# Reviewing a minibinder against the DinB helical face

The site on damage-inducible protein DinB from Cytophagales posed a problem of mixed chemistry. Its helices presented leucine, isoleucine and methionine side chains among many acidic groups and a lysine. A binder had to cover the nonpolar surface while accommodating the charges around it.

Target sequence: MKQSSSLLFFFLIAFQSFGQDYFRETFPQVWQRTIDYTLSVAESMPADRYDFKPEEGFMSFGEQMLHIAGNIEYLTEKITGEKVSFYDREQAAAFKKKDIISILMEANAQVAGLILTISSEALQEEVTFGNVKMSRVNLFYLLRDHQTHHRGQAVVYLRLNEIKVPAYVGW

Starting binder sequence: RRRRDDDDDDDDDRRLSLLKKRLKKLLKVANKSGDKGDDAVKKLITFLLRRVDRRQRENARERRRRRRQ

Folding the sequences together gives this model.
Amino acid sequence: MKQSSSLLFFFLIAFQSFGQDYFRETFPQVWQRTIDYTLSVAESMPADRYDFKPEEGFMSFGEQMLHIAGNIEYLTEKITGEKVSFYDREQAAAFKKKDIISILMEANAQVAGLILTISSEALQEEVTFGNVKMSRVNLFYLLRDHQTHHRGQAVVYLRLNEIKVPAYVGW
Amino acid sequence: RRRRDDDDDDDDDRRLSLLKKRLKKLLKVANKSGDKGDDAVKKLITFLLRRVDRRQRENARERRRRRRQ
Repeated sequence: MKQSSSLLFFFLIAFQSFGQDYFRETFPQVWQRTIDYTLSVAESMPADRYDFKPEEGFMSFGEQMLHIAGNIEYLTEKITGEKVSFYDREQAAAFKKKDIISILMEANAQVAGLILTISSEALQEEVTFGNVKMSRVNLFYLLRDHQTHHRGQAVVYLRLNEIKVPAYVGW
Repeated sequence: RRRRDDDDDDDDDRRLSLLKKRLKKLLKVANKSGDKGDDAVKKLITFLLRRVDRRQRENARERRRRRRQ
């Protein structure tokens, strides 16, 4: 009894001593690299080519960039339960390169604020995402994954326009 | 009629100014927390502030060029 209680107590103390806020120490760097590369890609496309589509039925380059911001709206709403909007979708067709880059910066800054303010308890909690449950920490990684996915497509748009692709910064 | 590009720049400058204020407020929060885990997010916020400042300078240069035309 006494030895079992002491071992359990020591185990709990040791567990807390190794408990670190891994997310806060590592994800900001992941997010910074993600934003940096996305903004470099957005900046590399000339403004007069933002309407470029690889083929009919595809999103234009500008639409791809706005879709990244729209995904951040959607996923941050899943994380917080609060709706956020970085742009008016009814006016999306009128946005130029400068607007789109500023919208991307606003969207990414919202995530930086969430990284700063979210509690460790909230990060571990599950929320409903579609027809599954997902922890908030996984939704932050999904933010990175989604941006990487669409940025990878946007790199192809640059190559199809013979524009030099910004150096990869995955590390 | 003759300044549509100026109207677009004014809207962008407004977005950047508001974003800059928000980022500065977040940096104050991060600095006051005293949590060493916030060092990485401070770097992220500082990076975004530098991008805002660069965009504001670019917009100012473009306005000067258009006034000379």

The 69-residue binder laid two helices against this face. Helix 1 ran from target Lys98 to Leu116, and helix 2 returned past target Pro28, Ile35 and Met105. Each round mutated the baseline, the best design up to that point. All structures and binding effects described here were predicted by computer, not measured in a laboratory.

## Round 1: p.Arg55Phe

The p.Arg55Phe mutant was predicted to bind more avidly than the baseline, and replaced it. On helix 2, arginine had hydrogen-bonded to the backbone of target Lys98 and rested against Ile101 and Met105. Phenylalanine gave up the bond but packed against all three. An aromatic ring probably suited this largely nonpolar patch better than a charged group did.

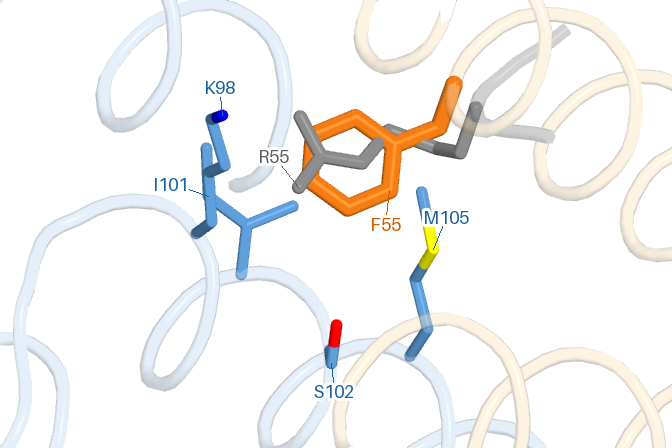
The p.Arg55Phe mutation beside target Lys98, Ile101 and Met105, with the old side chain gray, the new one orange and target residues blue. In every panel, a dashed line is a polar contact in that particular model; the text goes by what most predictions agree on, which may be fewer bonds.

## Round 2: p.Arg22His + p.Leu48Trp

In silico, this variant's affinity declined sharply, and the baseline stood. Histidine lost Arg22's salt bridge to target Glu106 and hydrogen bond to Gln110. Tryptophan extended Leu48's contacts with target Ile35 and Ala109 to Leu39, Met105 and Asn108, but binder Phe47 came away from Ile35. The lost polar bonds, crowding by the larger ring, or both could have been responsible.

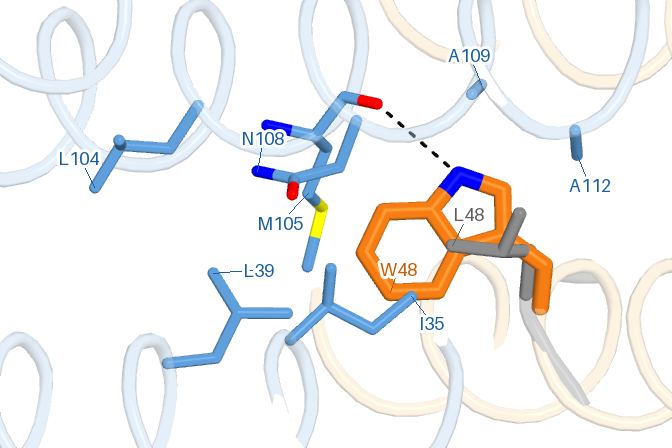
The p.Leu48Trp mutation among target Ile35, Leu39, Met105, Asn108 and Ala109.

## Round 3: p.Val41Met + p.Phe55Glu

The computed call on this pair was worse, so it was dropped. Methionine kept Val41's contacts with target Ile115 and Leu116 and added Pro28 and Ala112. Glutamate at 55 still touched target Ile101 and Met105, but brought a negative charge near Glu43. Repulsion and the missing ring offered a likely explanation, though the methionine was never tested separately.

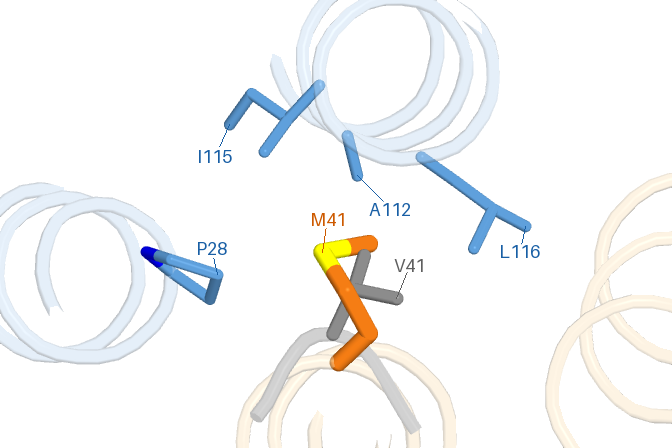
The p.Val41Met mutation beside target Pro28, Ala112, Ile115 and Leu116.

## Round 4: p.Ala30Tyr + p.Asp38Ile + p.Val41Phe + p.Phe47His

As modelled, this variant may well have bound far less tightly than the baseline, and it was discarded. Tyrosine at 30 kept alanine's contact with target Leu116, and isoleucine at 38 settled against Arg24, which aspartate had only grazed. Phenylalanine at 41 lost target Ile115, while histidine at 47 lost Ile35 despite hydrogen-bonding to Asp36. Poorer coverage of those two isoleucines plausibly contributed.

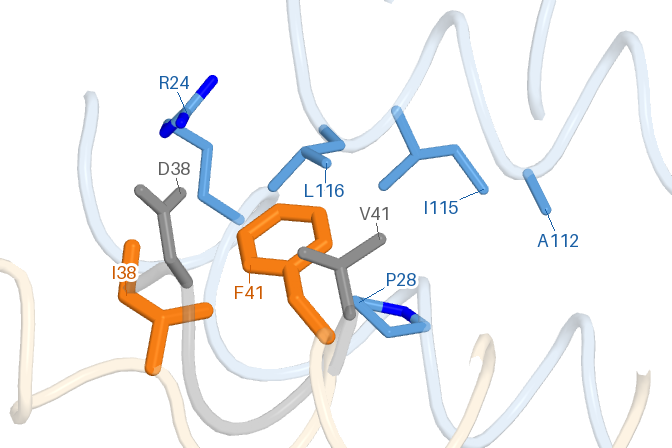
The p.Val41Phe and p.Asp38Ile mutations near target Arg24, Ile115 and Leu116.

## Round 5: p.Leu26Pro

For p.Leu26Pro, the predicted interface bound worse, and leucine stayed. Proline retained target Leu116 but lost Gly113, and binder Val29 and Ala30 both left Leu116. Proline lacks a backbone amide hydrogen, so it probably distorted this end of helix 1.

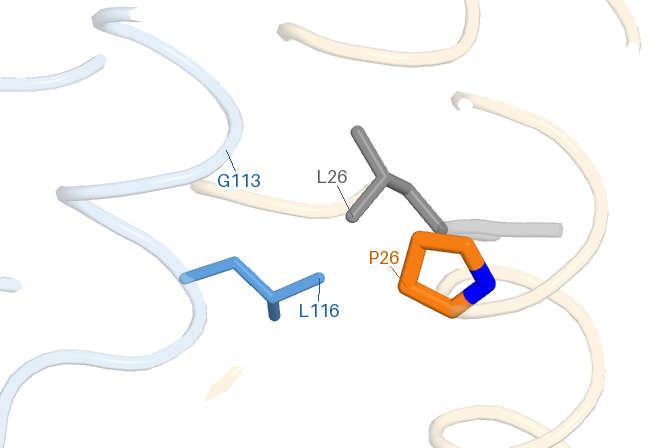
The p.Leu26Pro mutation opposite target Gly113 and Leu116.

## Round 6: p.Phe47Leu

The p.Phe47Leu mutant was expected to bind less avidly than the baseline and was set aside. Phenylalanine had spanned target Gln32, Ile35 and Asp36, whereas leucine reached only Gln32. A new hydrogen bond from binder Arg51 to target Ser40 did not compensate. Hydrophobicity alone seemed insufficient here without the ring's breadth.

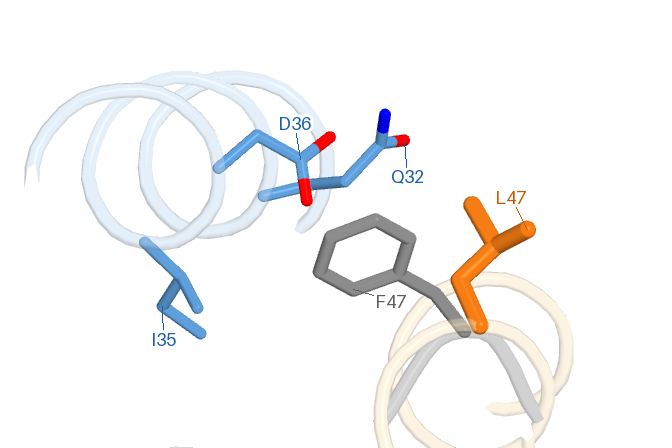
The p.Phe47Leu mutation beside target Gln32, Ile35 and Asp36.

## Round 7: p.Asp5His + p.Leu16Ile + p.Arg22Lys + p.Leu44Gln

Computed affinity fell far below the baseline's, and none of these mutations was kept. Position 5 remained out of contact, and position 16 still touched target Ser102. Lysine failed to reproduce Arg22's bonds to target Glu106 and Gln110. Glutamine at 44 held target Pro28 and Ala112 but lost Trp31 and Gln32, while binder Val41 and Phe47 lost Ile115 and Ile35, respectively. A polar amide may have loosened this hydrophobic cluster, although its share of the decline was not isolated.

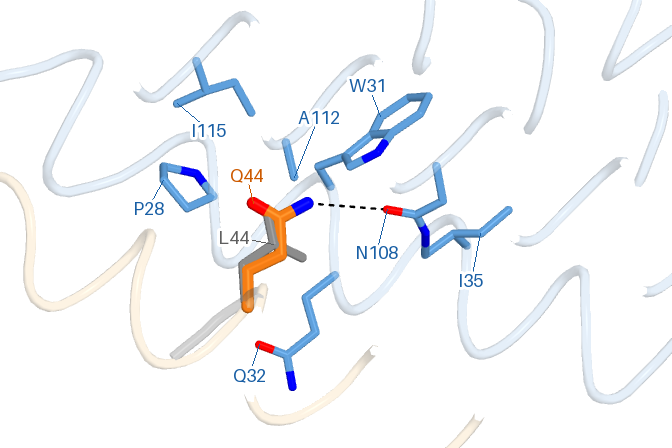
The p.Leu44Gln mutation among target Pro28, Trp31, Gln32 and Ala112.

## Round 8: p.Ala30Glu + p.Arg51Lys

The prediction for this pair was weaker binding, leaving the baseline unchanged. Glutamate lost Ala30's contact with target Leu116. Lysine at 51 kept the salt bridge to target Asp36 and packing against Leu39, and added Met105, but lost the bridge to Glu43. Binder Arg15 also lost its bonds to target Phe86 and Glu106. No single loss could be assigned the blame.

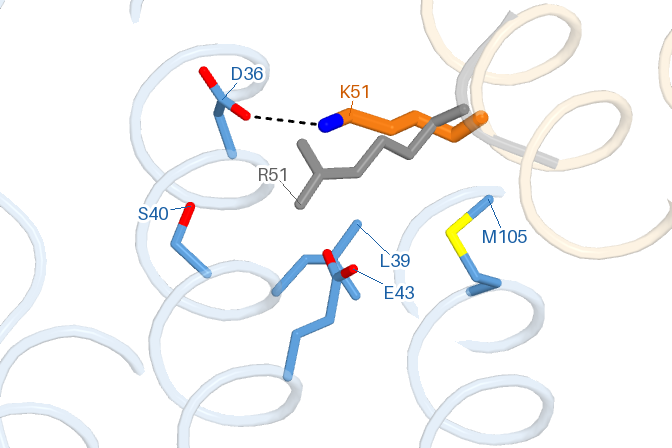
The p.Arg51Lys mutation near target Asp36, Leu39, Glu43 and Met105.

## Round 9: p.Asp12Tyr + p.Arg15Lys

This variant may well have bound more tightly than the baseline, according to the prediction, and it became the new one. Asp12 had touched target Lys98 while sitting near the like-charged Asp99. Tyrosine packed against Lys98 and Ser102 without that repulsion, although binder Asp11 now approached Asp99. Lysine at 15 only brushed the target, surrendering arginine's bonds to the Phe86 backbone and Glu106. Tyrosine thus looked the likelier contributor, but it was not tested alone.

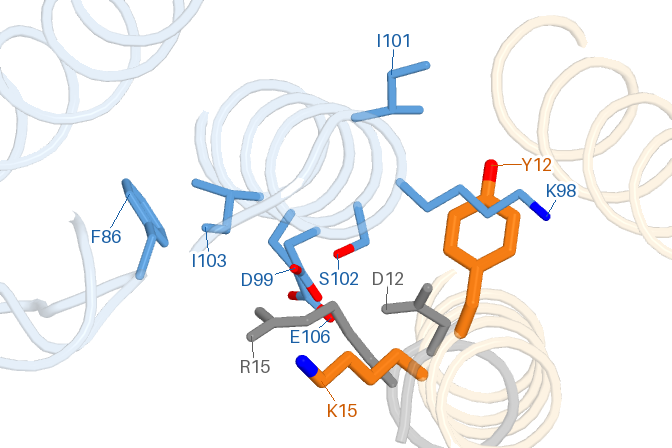
The p.Asp12Tyr and p.Arg15Lys mutations near target Phe86, Lys98, Asp99, Ser102 and Glu106.

## Round 10: p.Leu19Arg + p.Ala40Ser + p.Phe47Glu + p.Arg51Gln

This variant's modelled interface bound far worse, and it was abandoned. Arginine at 19 kept leucine's packing and added bonds to target Ser102 and Glu106, while serine at 40 hydrogen-bonded to the Glu25 backbone. Glutamate at 47, however, lost target Ile35 and put its charge beside Asp36. Glutamine at 51 retained just a hydrogen bond to Asp36 in place of two salt bridges and nonpolar packing. The glutamate was a strong suspect, given the earlier cost of replacing Phe47.

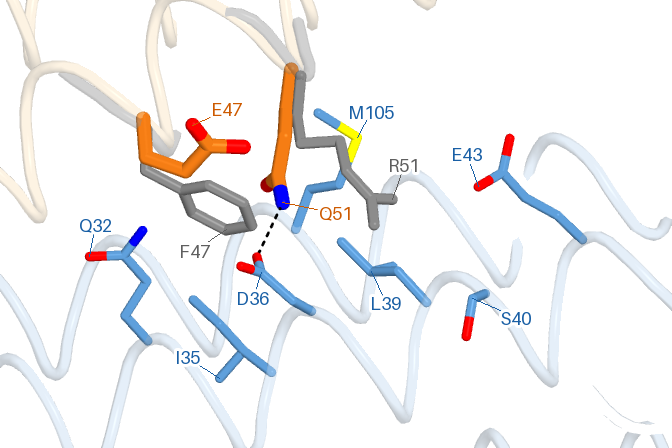
The p.Arg51Gln and p.Phe47Glu mutations near target Gln32, Ile35, Asp36 and Glu43.

## Round 11: p.Arg1Ser + p.Leu26Trp + p.Gly37Glu + p.Arg51Asn

This mutant was predicted to bind more avidly than the baseline, and all four mutations were carried forward. Position 1 stayed clear of the target. Tryptophan added target Ala109 to Leu26's contacts with Gly113 and Leu116, plausibly filling the room above the small alanine and glycine. Glutamate at 37 packed against target Asp21 and Arg24, where glycine had made little contact, despite sharing Asp21's charge.

Asparagine at 51 touched only target Met105, and binder Phe55 gained Leu39. Credit could not be divided, but Arg51's salt bridges were evidently dispensable in this combination, as was binder Ala30's contact with Leu116, which also disappeared.

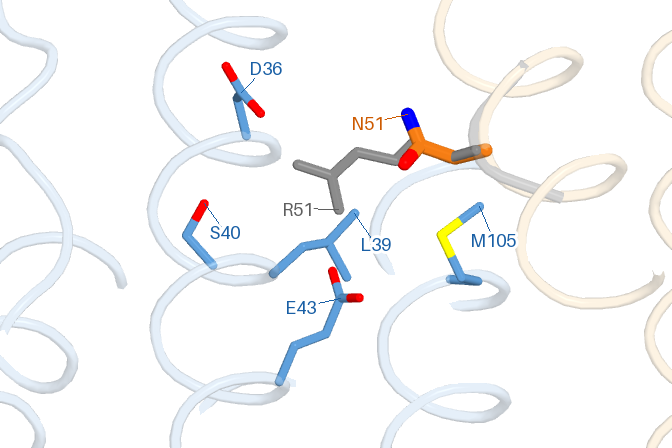
The p.Arg51Asn mutation near target Asp36, Leu39, Glu43 and Met105.

## Round 12: p.Asp8Glu

In silico, the p.Asp8Glu variant's affinity was on par with the baseline's, and it was not adopted. Aspartate had no stable target contact, and the longer glutamate merely skimmed target Lys96, apparently too little to matter.

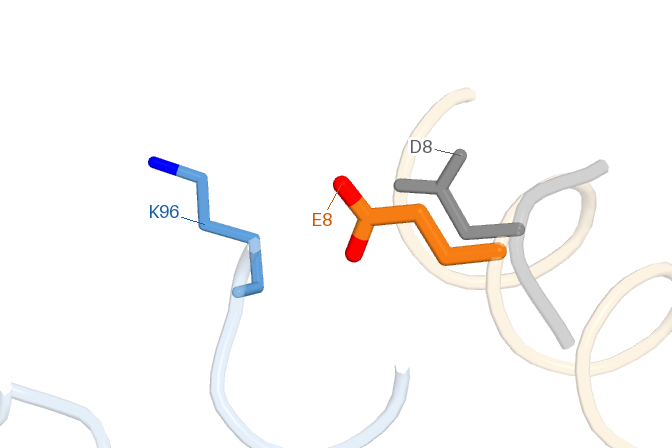
The p.Asp8Glu mutation near target Lys96.

## Round 13: p.Tyr12Phe + p.Glu37Ala + p.Leu48Ala + p.Glu62Thr

The computed call was worse, and the baseline held. Phenylalanine kept Tyr12's contacts and added target Ile101. Alanine at 37 retained target Arg24 but left Asp21. Alanine at 48 lost both target Ile35 and Ala109, and threonine lost Glu62's salt bridge to Lys98. Binder Phe47, Asn51 and Phe55 each shed a contact too, suggesting that a gap at 48 may have loosened helix 2, though the lost bridge could also have mattered.

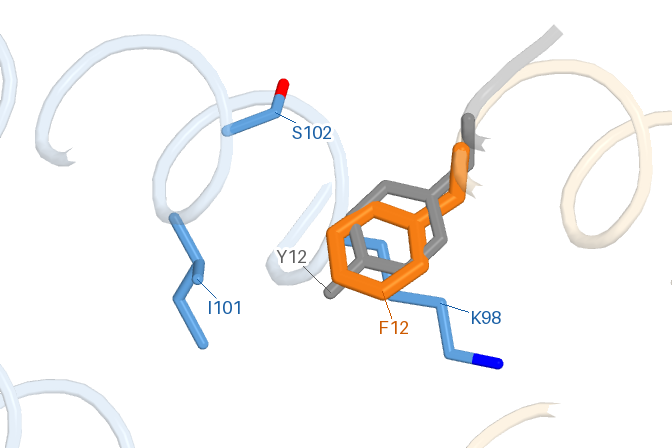
The p.Tyr12Phe mutation beside target Lys98, Ile101 and Ser102.

## Round 14: p.Lys21Arg + p.Val29Gln

As modelled, this variant may well have bound as tightly as the baseline, which remained in place. Position 21 made no lasting contact either way. Glutamine touched target Leu116 as Val29 had, suggesting that this spot tolerated a polar side chain.

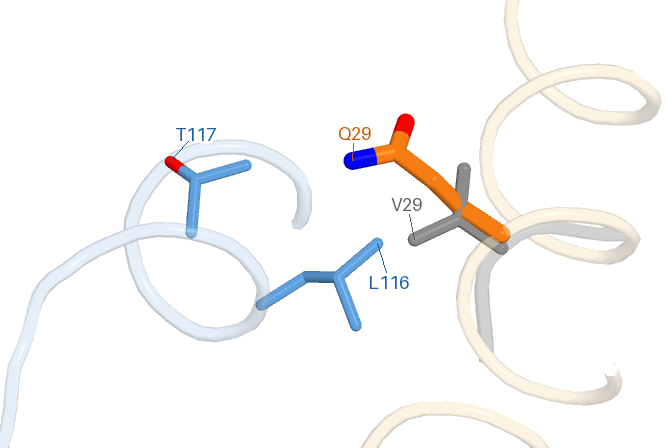
The p.Val29Gln mutation beside target Leu116 and Thr117.

## Round 15: p.Ala40Ser

For p.Ala40Ser, the predicted interface bound no differently, so alanine stayed. Serine preserved packing against target Glu25 and Pro28 and added a hydrogen bond to the Glu25 backbone. That bond may only have replaced one with water.

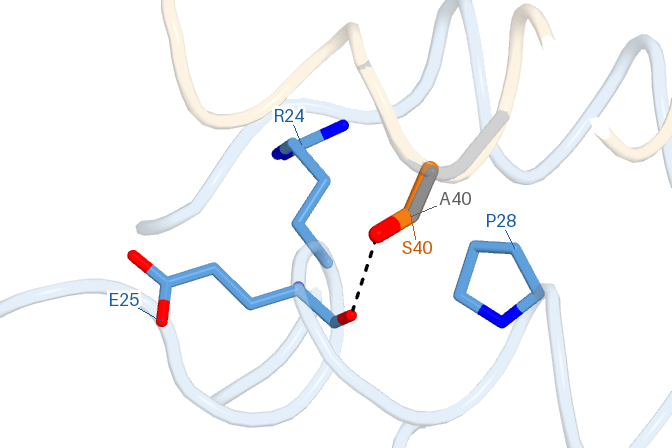
The p.Ala40Ser mutation near target Arg24, Glu25 and Pro28.

## Round 16: p.Ala40Phe

The p.Ala40Phe mutant was expected to bind much as the baseline did and was not retained. The ring added target Gln29 to the Glu25 and Pro28 contacts. This mostly polar rim apparently had room for bulk but offered little reward for it.

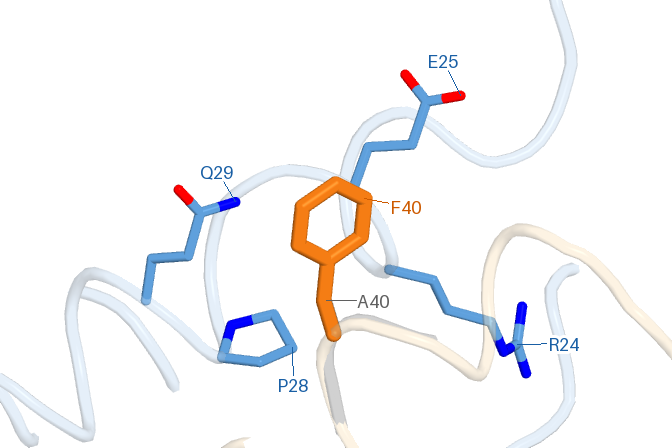
The p.Ala40Phe mutation near target Glu25, Pro28 and Gln29.

## Round 17: p.Asp5Leu + p.Ala40Ser

Computed affinity was level with the baseline's, and neither mutation was taken up. Position 5 remained away from the target, while serine again bonded to the backbone of target Glu25, with the same outcome as on its own.

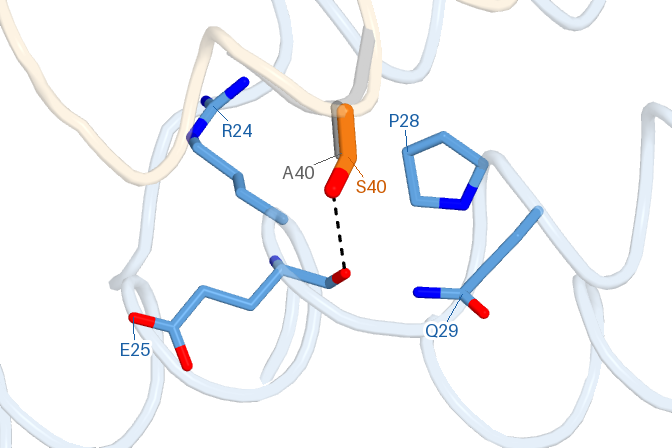
The p.Ala40Ser mutation beside target Glu25, Pro28 and Gln29.

## The final design and the target's preferences

The best design came from round 11 and carried p.Arg1Ser + p.Asp12Tyr + p.Arg15Lys + p.Leu26Trp + p.Gly37Glu + p.Arg51Asn + p.Arg55Phe. It was predicted to bind far better than the starting design, with a confidently modelled interface.

Final binder sequence: SRRRDDDDDDDYDRKLSLLKKRLKKWLKVANKSGDKEDDAVKKLITFLLRNVDRFQRENARERRRRRRQ

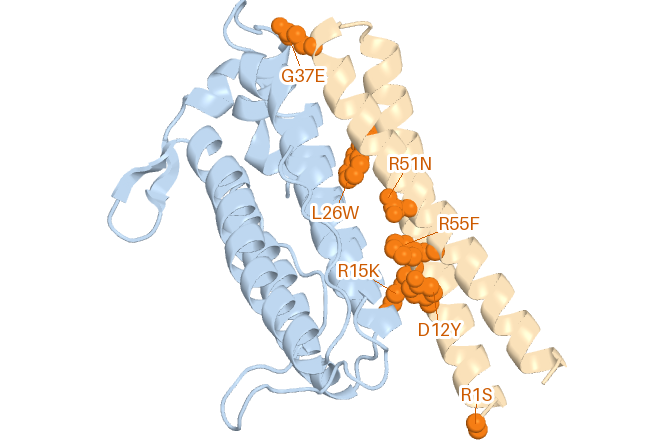
The whole final complex, with the target pale blue, the binder pale orange and side chains that differ from the start shown as orange spheres.

The predictions favored a continuous nonpolar face on binder helix 2: Val41 against target Ile115 and Leu116, Leu44 against Pro28 and Trp31, Phe47 and Leu48 over Ile35, and Phe55 over Ile101 and Met105. Single mutations supported phenylalanine at 47 and 55, while the case for the others rested on combinations. On helix 1, binder Tyr12 near target Lys98 and Trp26 over Gly113 each belonged to an improved combination.

Around that face, the favored design kept salt bridges from binder Arg22 to target Glu106, Arg54 to Glu43, and Asp9 and Glu62 to Lys98. Both variants that replaced Arg22 fared far worse, though each carried other mutations. Binder positions 5, 8, 21, 29 and 40 appeared tolerant, and position 51 did not need a charge.

The predictions argued against proline at binder position 26, acidic side chains at 47 or 55 beside target Asp36 and Glu43, and departures from medium-sized aliphatic residues at 41, 44 and 48. Above all, they favored keeping target Ile35 covered, since every variant in which binder position 47 lost that contact was predicted to bind more weakly.